# Substitutions in a minibinder against a Spirochaetales pyrophosphokinase

The starting design is a 72-residue minibinder that lays its helix across 2-amino-4-hydroxy-6-hydroxymethyldihydropteridine pyrophosphokinase from Spirochaetales. Everything said here about structures and binding comes from computational prediction, not measurement.

Target sequence: MPVVVLGLGSNKSLCIKNKVLSSDNILNKACSELKKHIKELRCSSIYITKPLYMEEQSDFFNMVVLGDYSGSPRELLNLIHIIEAKYGRDRSLETFKGPRTLDIDIELFGDITVNDNSLSNPLFIPHPLMSERQFVLIPLLEILNNSAESIIDKQKYAQMLSKLQDQGVRLWKSSRKH

Starting design: MARRPGAPVIVYRQRREGDKWVVTAYPPRAGEPPRERTIEGPRENVEAYFSIFAREAYRRGADAEFIWEDDQ

Folding the sequences together gives this model.
């Protein structure tokens, strides 16, 4: 059963019937949904990053999850789209710009490489920007450092992280007053 | 305060080098170094990356512009 690594992100709250679901709560709920389909799922802490060039743009919240998945990469992508839609995302109406309540990217899928260049539904595994993103590498290494022996080579990802200059990714500290 | 029009632009320049493509991202601020990436295969592989690059620019607070150097 391949080990999968997913990156979850949010920079928009979801408002339904006068209730607000904040980005951190969306990520936690997405993690709970993924646990129904991915075995032994581990979820990282939540991290926050400010936009570098436009401070008026909403901050991004990110989490990484790791677990065992028995479906295909395309089945996993389909599951991802279902979960994203549950949290207010409508891909048929979206542009590439703008805030999103939930983004889920496939970072790794076992040892496979996927290079599907379909313009309507591209799929690239490993994620093409993974090695450049502290908001993926930092949470991934959190999971790997706190885990028993894993088949994922944590030294490889630690080396990737060490080559990056600081991107302002910080651990997010939630209020737990609910 | 209203959102500022004319968001900064990250320019992505694509050039062919032998059997691969080199995509160089040019940040909008002086002193920030450009970043190169190689993509193997046909032009269509590079085009399939544009949504990924555009989303990356957005997350940094910028717009993306794509320029094919071999078309000039």
């Amino acid at each position: 059963m391949p080990v999968v690594v997913l990156g979850l992100g949010s920079n928009k709250s979801l408002c339904i019937k006068n209730k607000v679901l904040s980005s951190d709560n969306i990520l936690n709920k997405a993690c709970s949904e993924l646990k129904k389909h991915i075995k032994e799922l581990r979820c990282s802490s939540i991290y926050i990053t400010k936009p570098l060039y436009m401070e008026e743009q909403s901050d991004f919240f990110n989490m990484v999850v790791l677990g065992d998945y028995s479906g295909s990469p395309r089945e996993l992508l389909n599951l991802i789209h279902i979960i994203e839609a549950k949290y207010g995302r409508d891909r048929s109406l979206e542009t590439f710009k703008g805030p999103r309540t939930l983004d889920i990217d496939i970072e790794l899928f076992g040892d496979i490489t996927v290079n599907d260049n379909s313009l309507s539904n591209p799929l690239f595994i490993p994620h093409p920007l993974m090695s450049e993103r502290q908001f993926v590498l930092i949470p991934l290494l959190e999971i790997l450092n706190n885990s028993a022996e894993s088949i994922i080579d944590k030294q490889k990802y630690a080396q990737m992280l060490s080559k990056l200059q600081d991107q302002g990714v910080r651990l997010w500290k939630s209020s737990r007053k609910h | 305060m209203a959102r500022r029009p004319g968001a900064p632009v990250i320019v992505y320049r694509q050039r062919r080098e032998g059997d691969k493509w080199v995509v160089t991202a040019y940040p909008p601020r002086a002193g920030e170094p450009p970043r190169e990436r190689t993509i193997e295969g046909p032009r269509e592989n590079v085009e399939a990356y544009f949504s990924i690059f555009a989303r990356e620019a957005y997350r940094r607070g910028a717009d993306a512009e794509f320029i094919w150097e071999d078309d000039q």

The helix runs from the target's Asn117 and Phe124, past Pro128 and Leu129, to Phe60 and the loop around Gly98. Binder loops gather around the target's Tyr53, and the third strand reaches its Glu132. Every substitution is made in the binder, and each design is compared with the baseline, the best design up to that point.

## 1. Asn45Gln

Asn45, early in the helix, hydrogen-bonds to the target's Asn117. With glutamine, computed binding goes up, and this design becomes the baseline. Gln45 keeps that bond, rests against Asn117 and also bonds to the target's Asn115. The extra methylene probably helps the amide reach this polar patch.

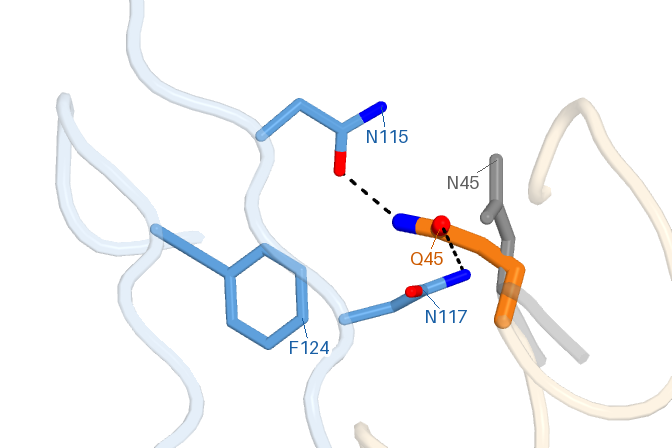
Asn45Gln beside the target's Asn115, Asn117 and Phe124, with the old side chain gray, the new one orange and target residues blue. The close-ups each come from a single predicted structure, whose polar contacts are dashed; the description keeps to bonds found in a majority of the models.

## 2. Arg37Val

Arg37, on the third strand, lies against the target's Leu129 and forms a salt bridge with its Glu132. Computed binding goes down. Valine makes no lasting target contact, presumably because it is too short and has no polar tip.

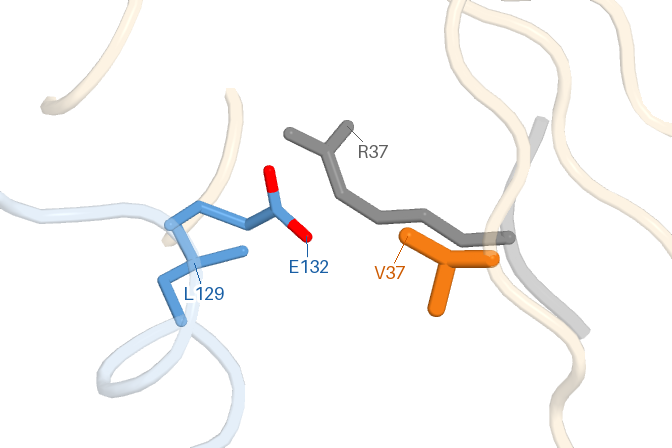
Arg37Val with the target's Leu129 and Glu132.

## 3. Gly61Ala

Gly61, just past the helix, grazes the target's Pro51, Tyr53, Met54 and Gln57. Alanine sends computed binding sharply down, and the binder cannot be placed reliably. Even a methyl group may crowd this spot, or the turn may need backbone angles that favor glycine.

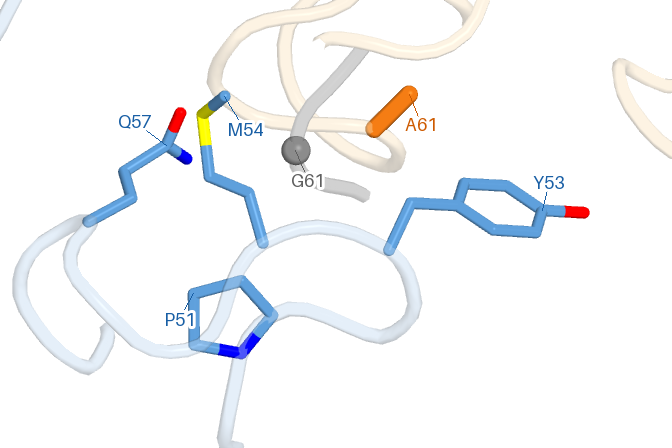
Gly61Ala overlaid on the baseline pose, with the target's Pro51, Tyr53, Met54 and Gln57.

## 4. Tyr49Ile

The helix residue Tyr49 covers the target's Phe124 and Pro128. This substitution lowers computed binding. Isoleucine meets only Phe124, and the binder's Gln45 loses its bond to the target's Asn115. A broad ring seems better able to span this nonpolar surface.

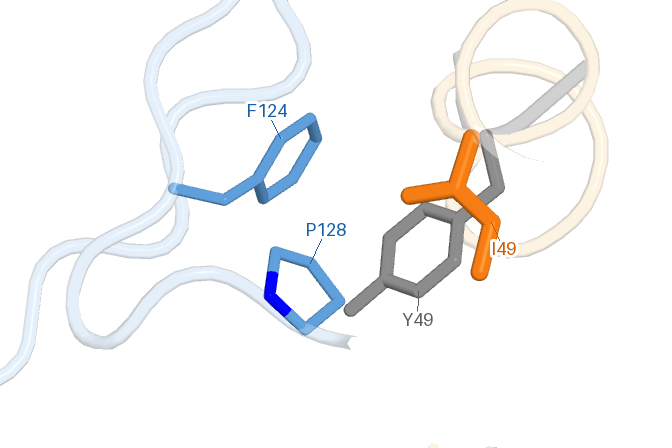
Tyr49Ile with the target's Phe124 and Pro128.

## 5. Pro28Ala, Tyr58Asn and Arg59Gln

The loop residue Pro28 touches the target's Tyr53. Late in the helix, Tyr58 hydrogen-bonds to the target's Asn11 and Gln57 and nestles against Phe60, Gly98 and Pro99, while Arg59 bonds to its Thr49 and Asn62 and lies along Phe60 and Phe135.

Computed binding falls. Ala28 retains its contact, but Asn58 loses the ring's packing despite still bonding to Asn11, and Gln59 loses the arginine's hydrogen bonds. Either loss could contribute.

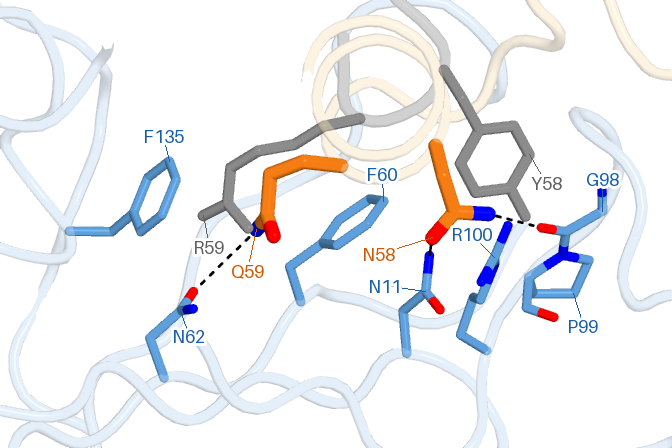
Tyr58Asn and Arg59Gln with target residues including Asn11, Phe60, Asn62 and Pro99.

## 6. Arg4Ile, Tyr58Arg and Ala62Val

In the binder's loops, Arg4 meets the target's Met54 and Glu56, and Ala62 brushes its Tyr53. Tyr58 occupies the site by the target's Asn11, Phe60 and Pro99.

Computed binding drops steeply, and the pose shifts. Val62 presses on Tyr53, Ile4 has no stable partner, and Arg58 approaches the target's Arg100. Charge repulsion and the missing ring are plausible causes, though neither is isolated.

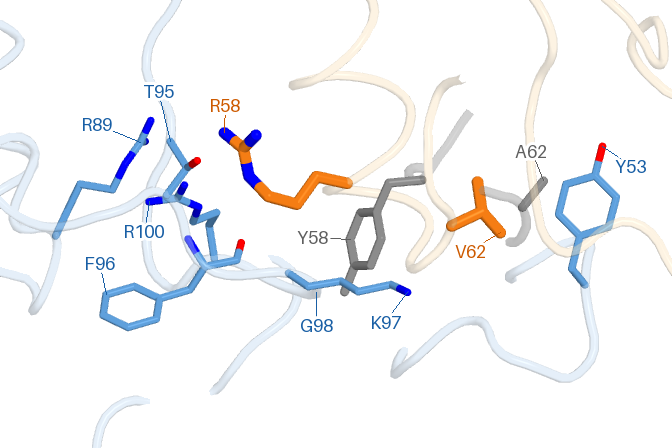
Tyr58Arg and Ala62Val with target residues including Tyr53, Lys97, Gly98 and Arg100.

## 7. Arg35Asn, Arg60Phe and Ala62Val

Arg35, on the third strand, pairs with the target's Glu132. Arg60 ends the helix with backbone hydrogen bonds to the target's Leu52 and Tyr53, and Ala62 sits near Tyr53.

The result is a large fall in computed binding. The binder's Phe60 and Val62 both contact Tyr53, but the salt bridge and the Leu52 bond disappear, as do the bonds from Tyr58 and Arg59 to the target's Asn11 and Asn62. Added bulk may unseat the helix end.

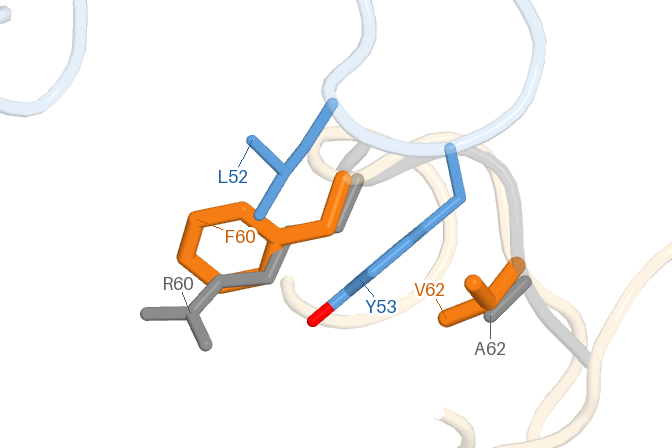
Arg60Phe and Ala62Val with the target's Leu52 and Tyr53.

## 8. Gly61Leu

Leucine replaces the glycine that skirts the target's loop from Pro51 to Gln57. Computed binding goes far down, with no dependable pose. As with alanine, the likely difficulty is fitting a side chain into this turn.

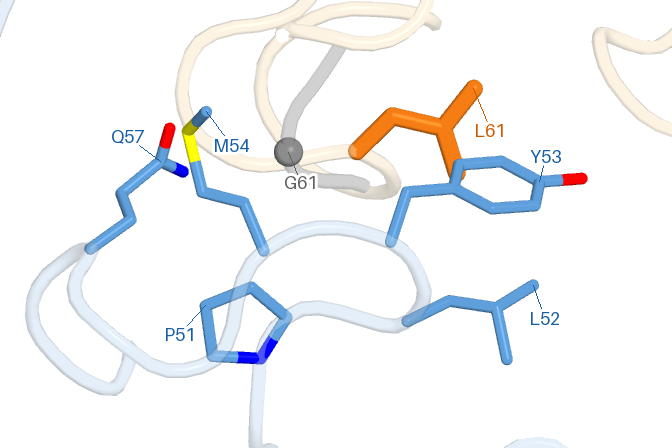
Gly61Leu overlaid on the baseline pose, with the target's Pro51, Leu52, Tyr53, Met54 and Gln57.

## 9. Pro27Gln

The loop residue Pro27 makes only glancing contact with the target's Tyr53. Computed binding falls heavily, and the binder's placement becomes uncertain. So faint a contact does not explain this; proline may instead hold the loop in shape.

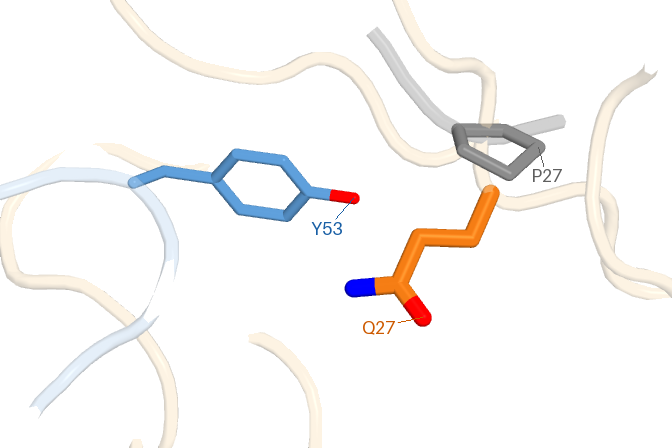
Pro27Gln overlaid on the baseline pose, with the target's Tyr53.

## 10. Ile10Val, Ser51Ala and Ala62Phe

Ile10, on the first strand, and Ala62 both lie at the edge of the target's Tyr53, while Ser51 in the helix touches its Phe96.

Computed binding goes down markedly. Val10 and Ala51 have no persistent contacts, and Phe62 meets the target's Met54. In the shifted pose, the binder's Pro8 and Pro28 leave Tyr53, perhaps displaced by the new ring.

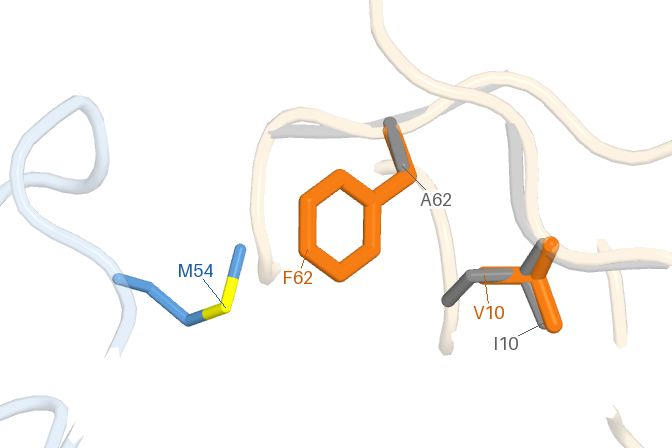
Ala62Phe and Ile10Val with the target's Met54, the old binder overlaid on the new pose.

## 11. Ala48Asn, Arg55Val and Glu56Gln

Along the helix, Ala48 fits against the target's Asn117 and Phe124, and Glu56 against its Leu129. Arg55 bonds to the target's Gly98 backbone and pairs with Asp103, close to the like-charged Arg100.

Computed binding declines steeply, and no trustworthy pose emerges. Crowding at position 48 or the removal of both charges could be responsible.

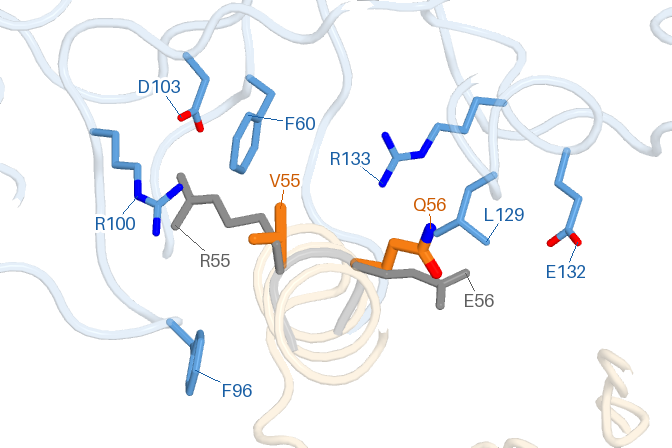
Arg55Val and Glu56Gln overlaid on the baseline pose, with target residues including Arg100, Asp103, Leu129 and Arg133.

## 12. Pro28Thr, Glu44Thr and Phe53Tyr

Pro28 rests on the target's Tyr53. In the binder's helix, Glu44 skims the target's Asn117 and Leu119, and Phe53 skims its Leu129.

Computed binding goes down. The helix positions remain peripheral, and Thr28 gains a hydrogen bond to the target's Tyr53. However, the binder's Glu32 lets go of that tyrosine and Arg29 loses its bond to the target's Leu52, suggesting a disturbed loop.

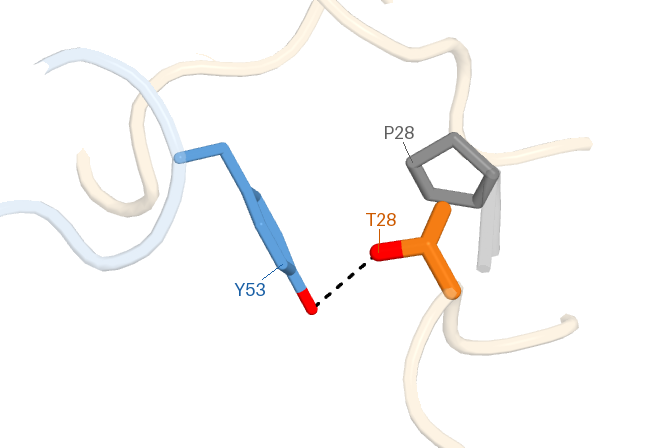
Pro28Thr with the target's Tyr53.

## 13. Met1Glu

The terminal Met1 touches the target's Thr95. Computed binding is essentially unchanged, and the baseline stays. Glutamate finds no regular partner, so the original contact probably matters little.

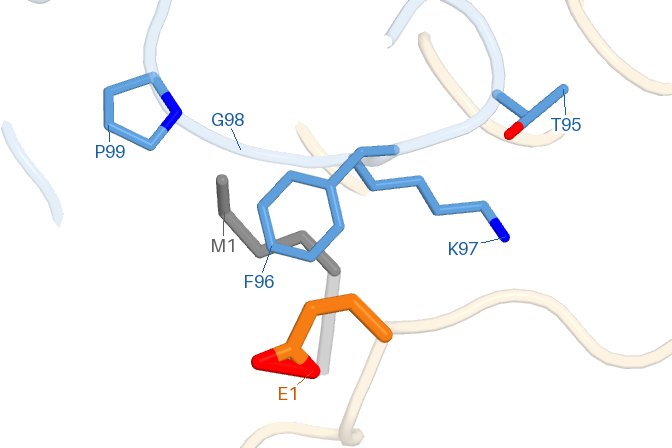
Met1Glu with the target's loop from Thr95 to Pro99.

## 14. Arg55Phe

Arg55 engages the target's Gly98, Arg100 and Asp103. With phenylalanine, computed binding holds about level, and the substitution is not kept. The ring lies against the target's Phe60, Arg100 and Asp103. New packing and relief from charge repulsion may offset the lost polar bonds.

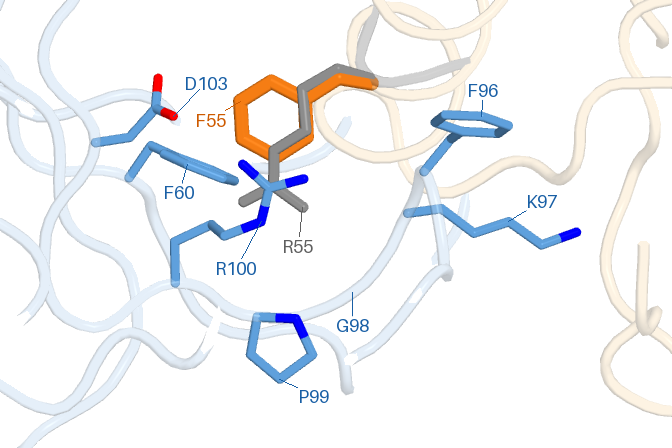
Arg55Phe with target residues including Phe60, Arg100 and Asp103.

## 15. Arg37Tyr, Arg55Lys and Glu56Asp

Arg37 spans the target's Leu129 and Glu132, Arg55 sits by its Arg100 and Asp103, and Glu56 leans on its Leu129.

Computed binding goes up, and all three substitutions enter the baseline. Tyr37 contacts both of the arginine's partners and hydrogen-bonds to Glu132. Lys55 pairs with the target's Asp105 and is no longer close to Arg100. Asp56 keeps Leu129 and makes a salt bridge to the target's Arg133, as Glu56 does in the starting design. Better charge matching may help, but the credit cannot be divided.

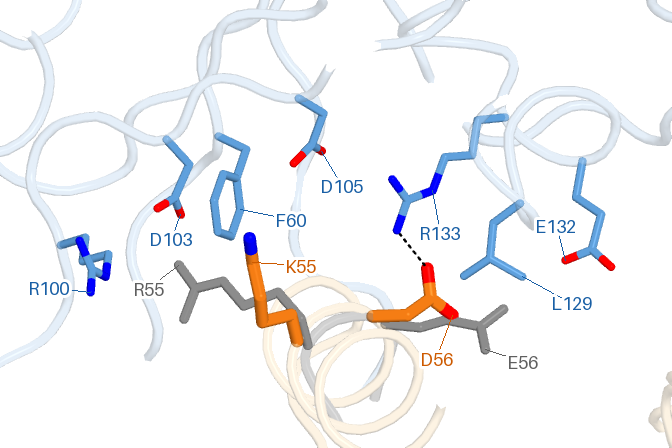
Arg55Lys and Glu56Asp with target residues including Arg100, Asp105, Leu129 and Arg133.

## 16. Arg29Phe, Gln45Phe and Val46Ser

The loop residue Arg29 bonds to the target's Leu52 backbone and lies against its Tyr53. Gln45 bonds to the target's Asn117, while Val46 has no consistent target contact.

Computed binding goes sharply down, leaving the pose unresolved. Phenylalanine side chains cannot supply these hydrogen bonds, and serine may weaken the helix.

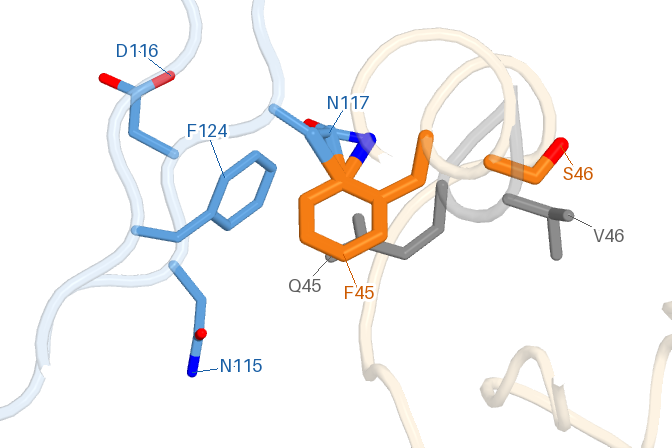
Gln45Phe and Val46Ser with the target's Asn115, Asp116, Asn117 and Phe124.

## 17. Tyr37Ile, Gln45Phe and Tyr49Leu

Tyr37 holds the target's Leu129 and Glu132, Gln45 bonds to its Asn117, and Tyr49 covers its Phe124 and Pro128.

Computed binding ends up much lower. Leu49 preserves both contacts and Phe45 meets the target's Asn115 and Phe124, but Ile37 hardly reaches its partners. The hydrogen bonds to Glu132 and Asn117 are gone, and nonpolar contact apparently does not compensate.

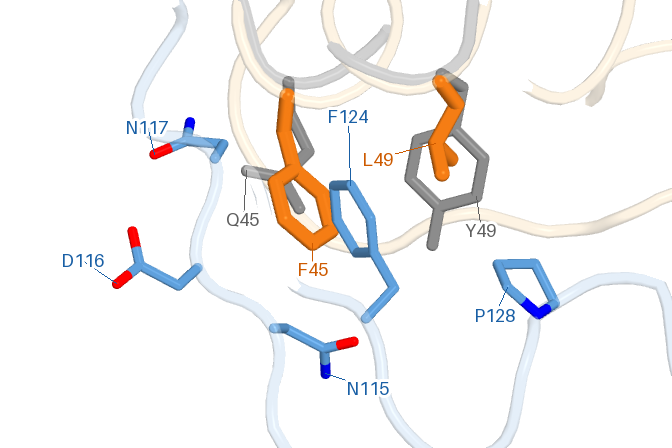
Gln45Phe and Tyr49Leu with target residues including Asn115, Asn117, Phe124 and Pro128.

## What the predictions favor

The best design overall is design 15, carrying Arg37Tyr, Asn45Gln, Arg55Lys and Glu56Asp. Its computed binding is far above that of the starting design, and its interface is predicted with confidence.

Final design: MARRPGAPVIVYRQRREGDKWVVTAYPPRAGEPPREYTIEGPREQVEAYFSIFAKDAYRRGADAEFIWEDDQ

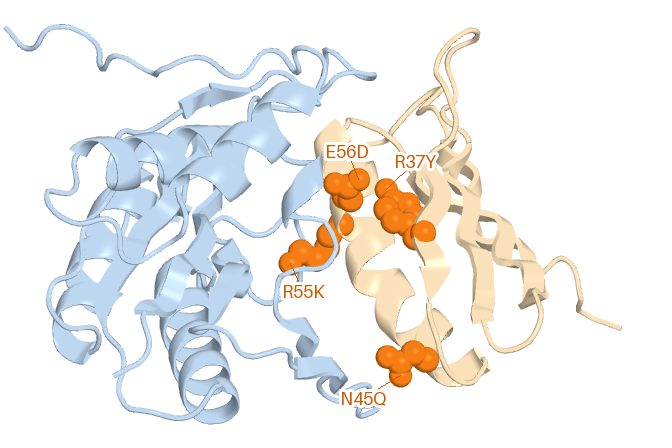
The final complex, with the target pale blue, the binder pale orange and side chains that differ from the start as orange spheres.

The predictions favor a helix that covers the target's Phe124, Pro128 and Leu129 with small Ala48, aromatic Tyr49 and aliphatic Ile52. Around this patch, they favor glutamine at binder position 45 for the target's Asn117, and a long, polar-tipped residue at 37 for its Glu132. Lys55 and Asp56 complement the target's Asp105 and Arg133, although their support is joint and position 55 also tolerates phenylalanine.

At the helix end, the favored designs keep Tyr58 and Arg59, which combine packing against the target's Phe60 with hydrogen bonds to its Asn11 and Asn62. They also preserve the backbone bonds of the binder's Arg60 and the loops enclosing the target's Tyr53.

The clearest things to avoid are replacing Gly61 or Pro27, despite their faint contacts, and placing short, branched residues at 37 or 49. Bulk at 62 and phenylalanine at 45 also accompany much lower computed binding, though only in combination with other substitutions.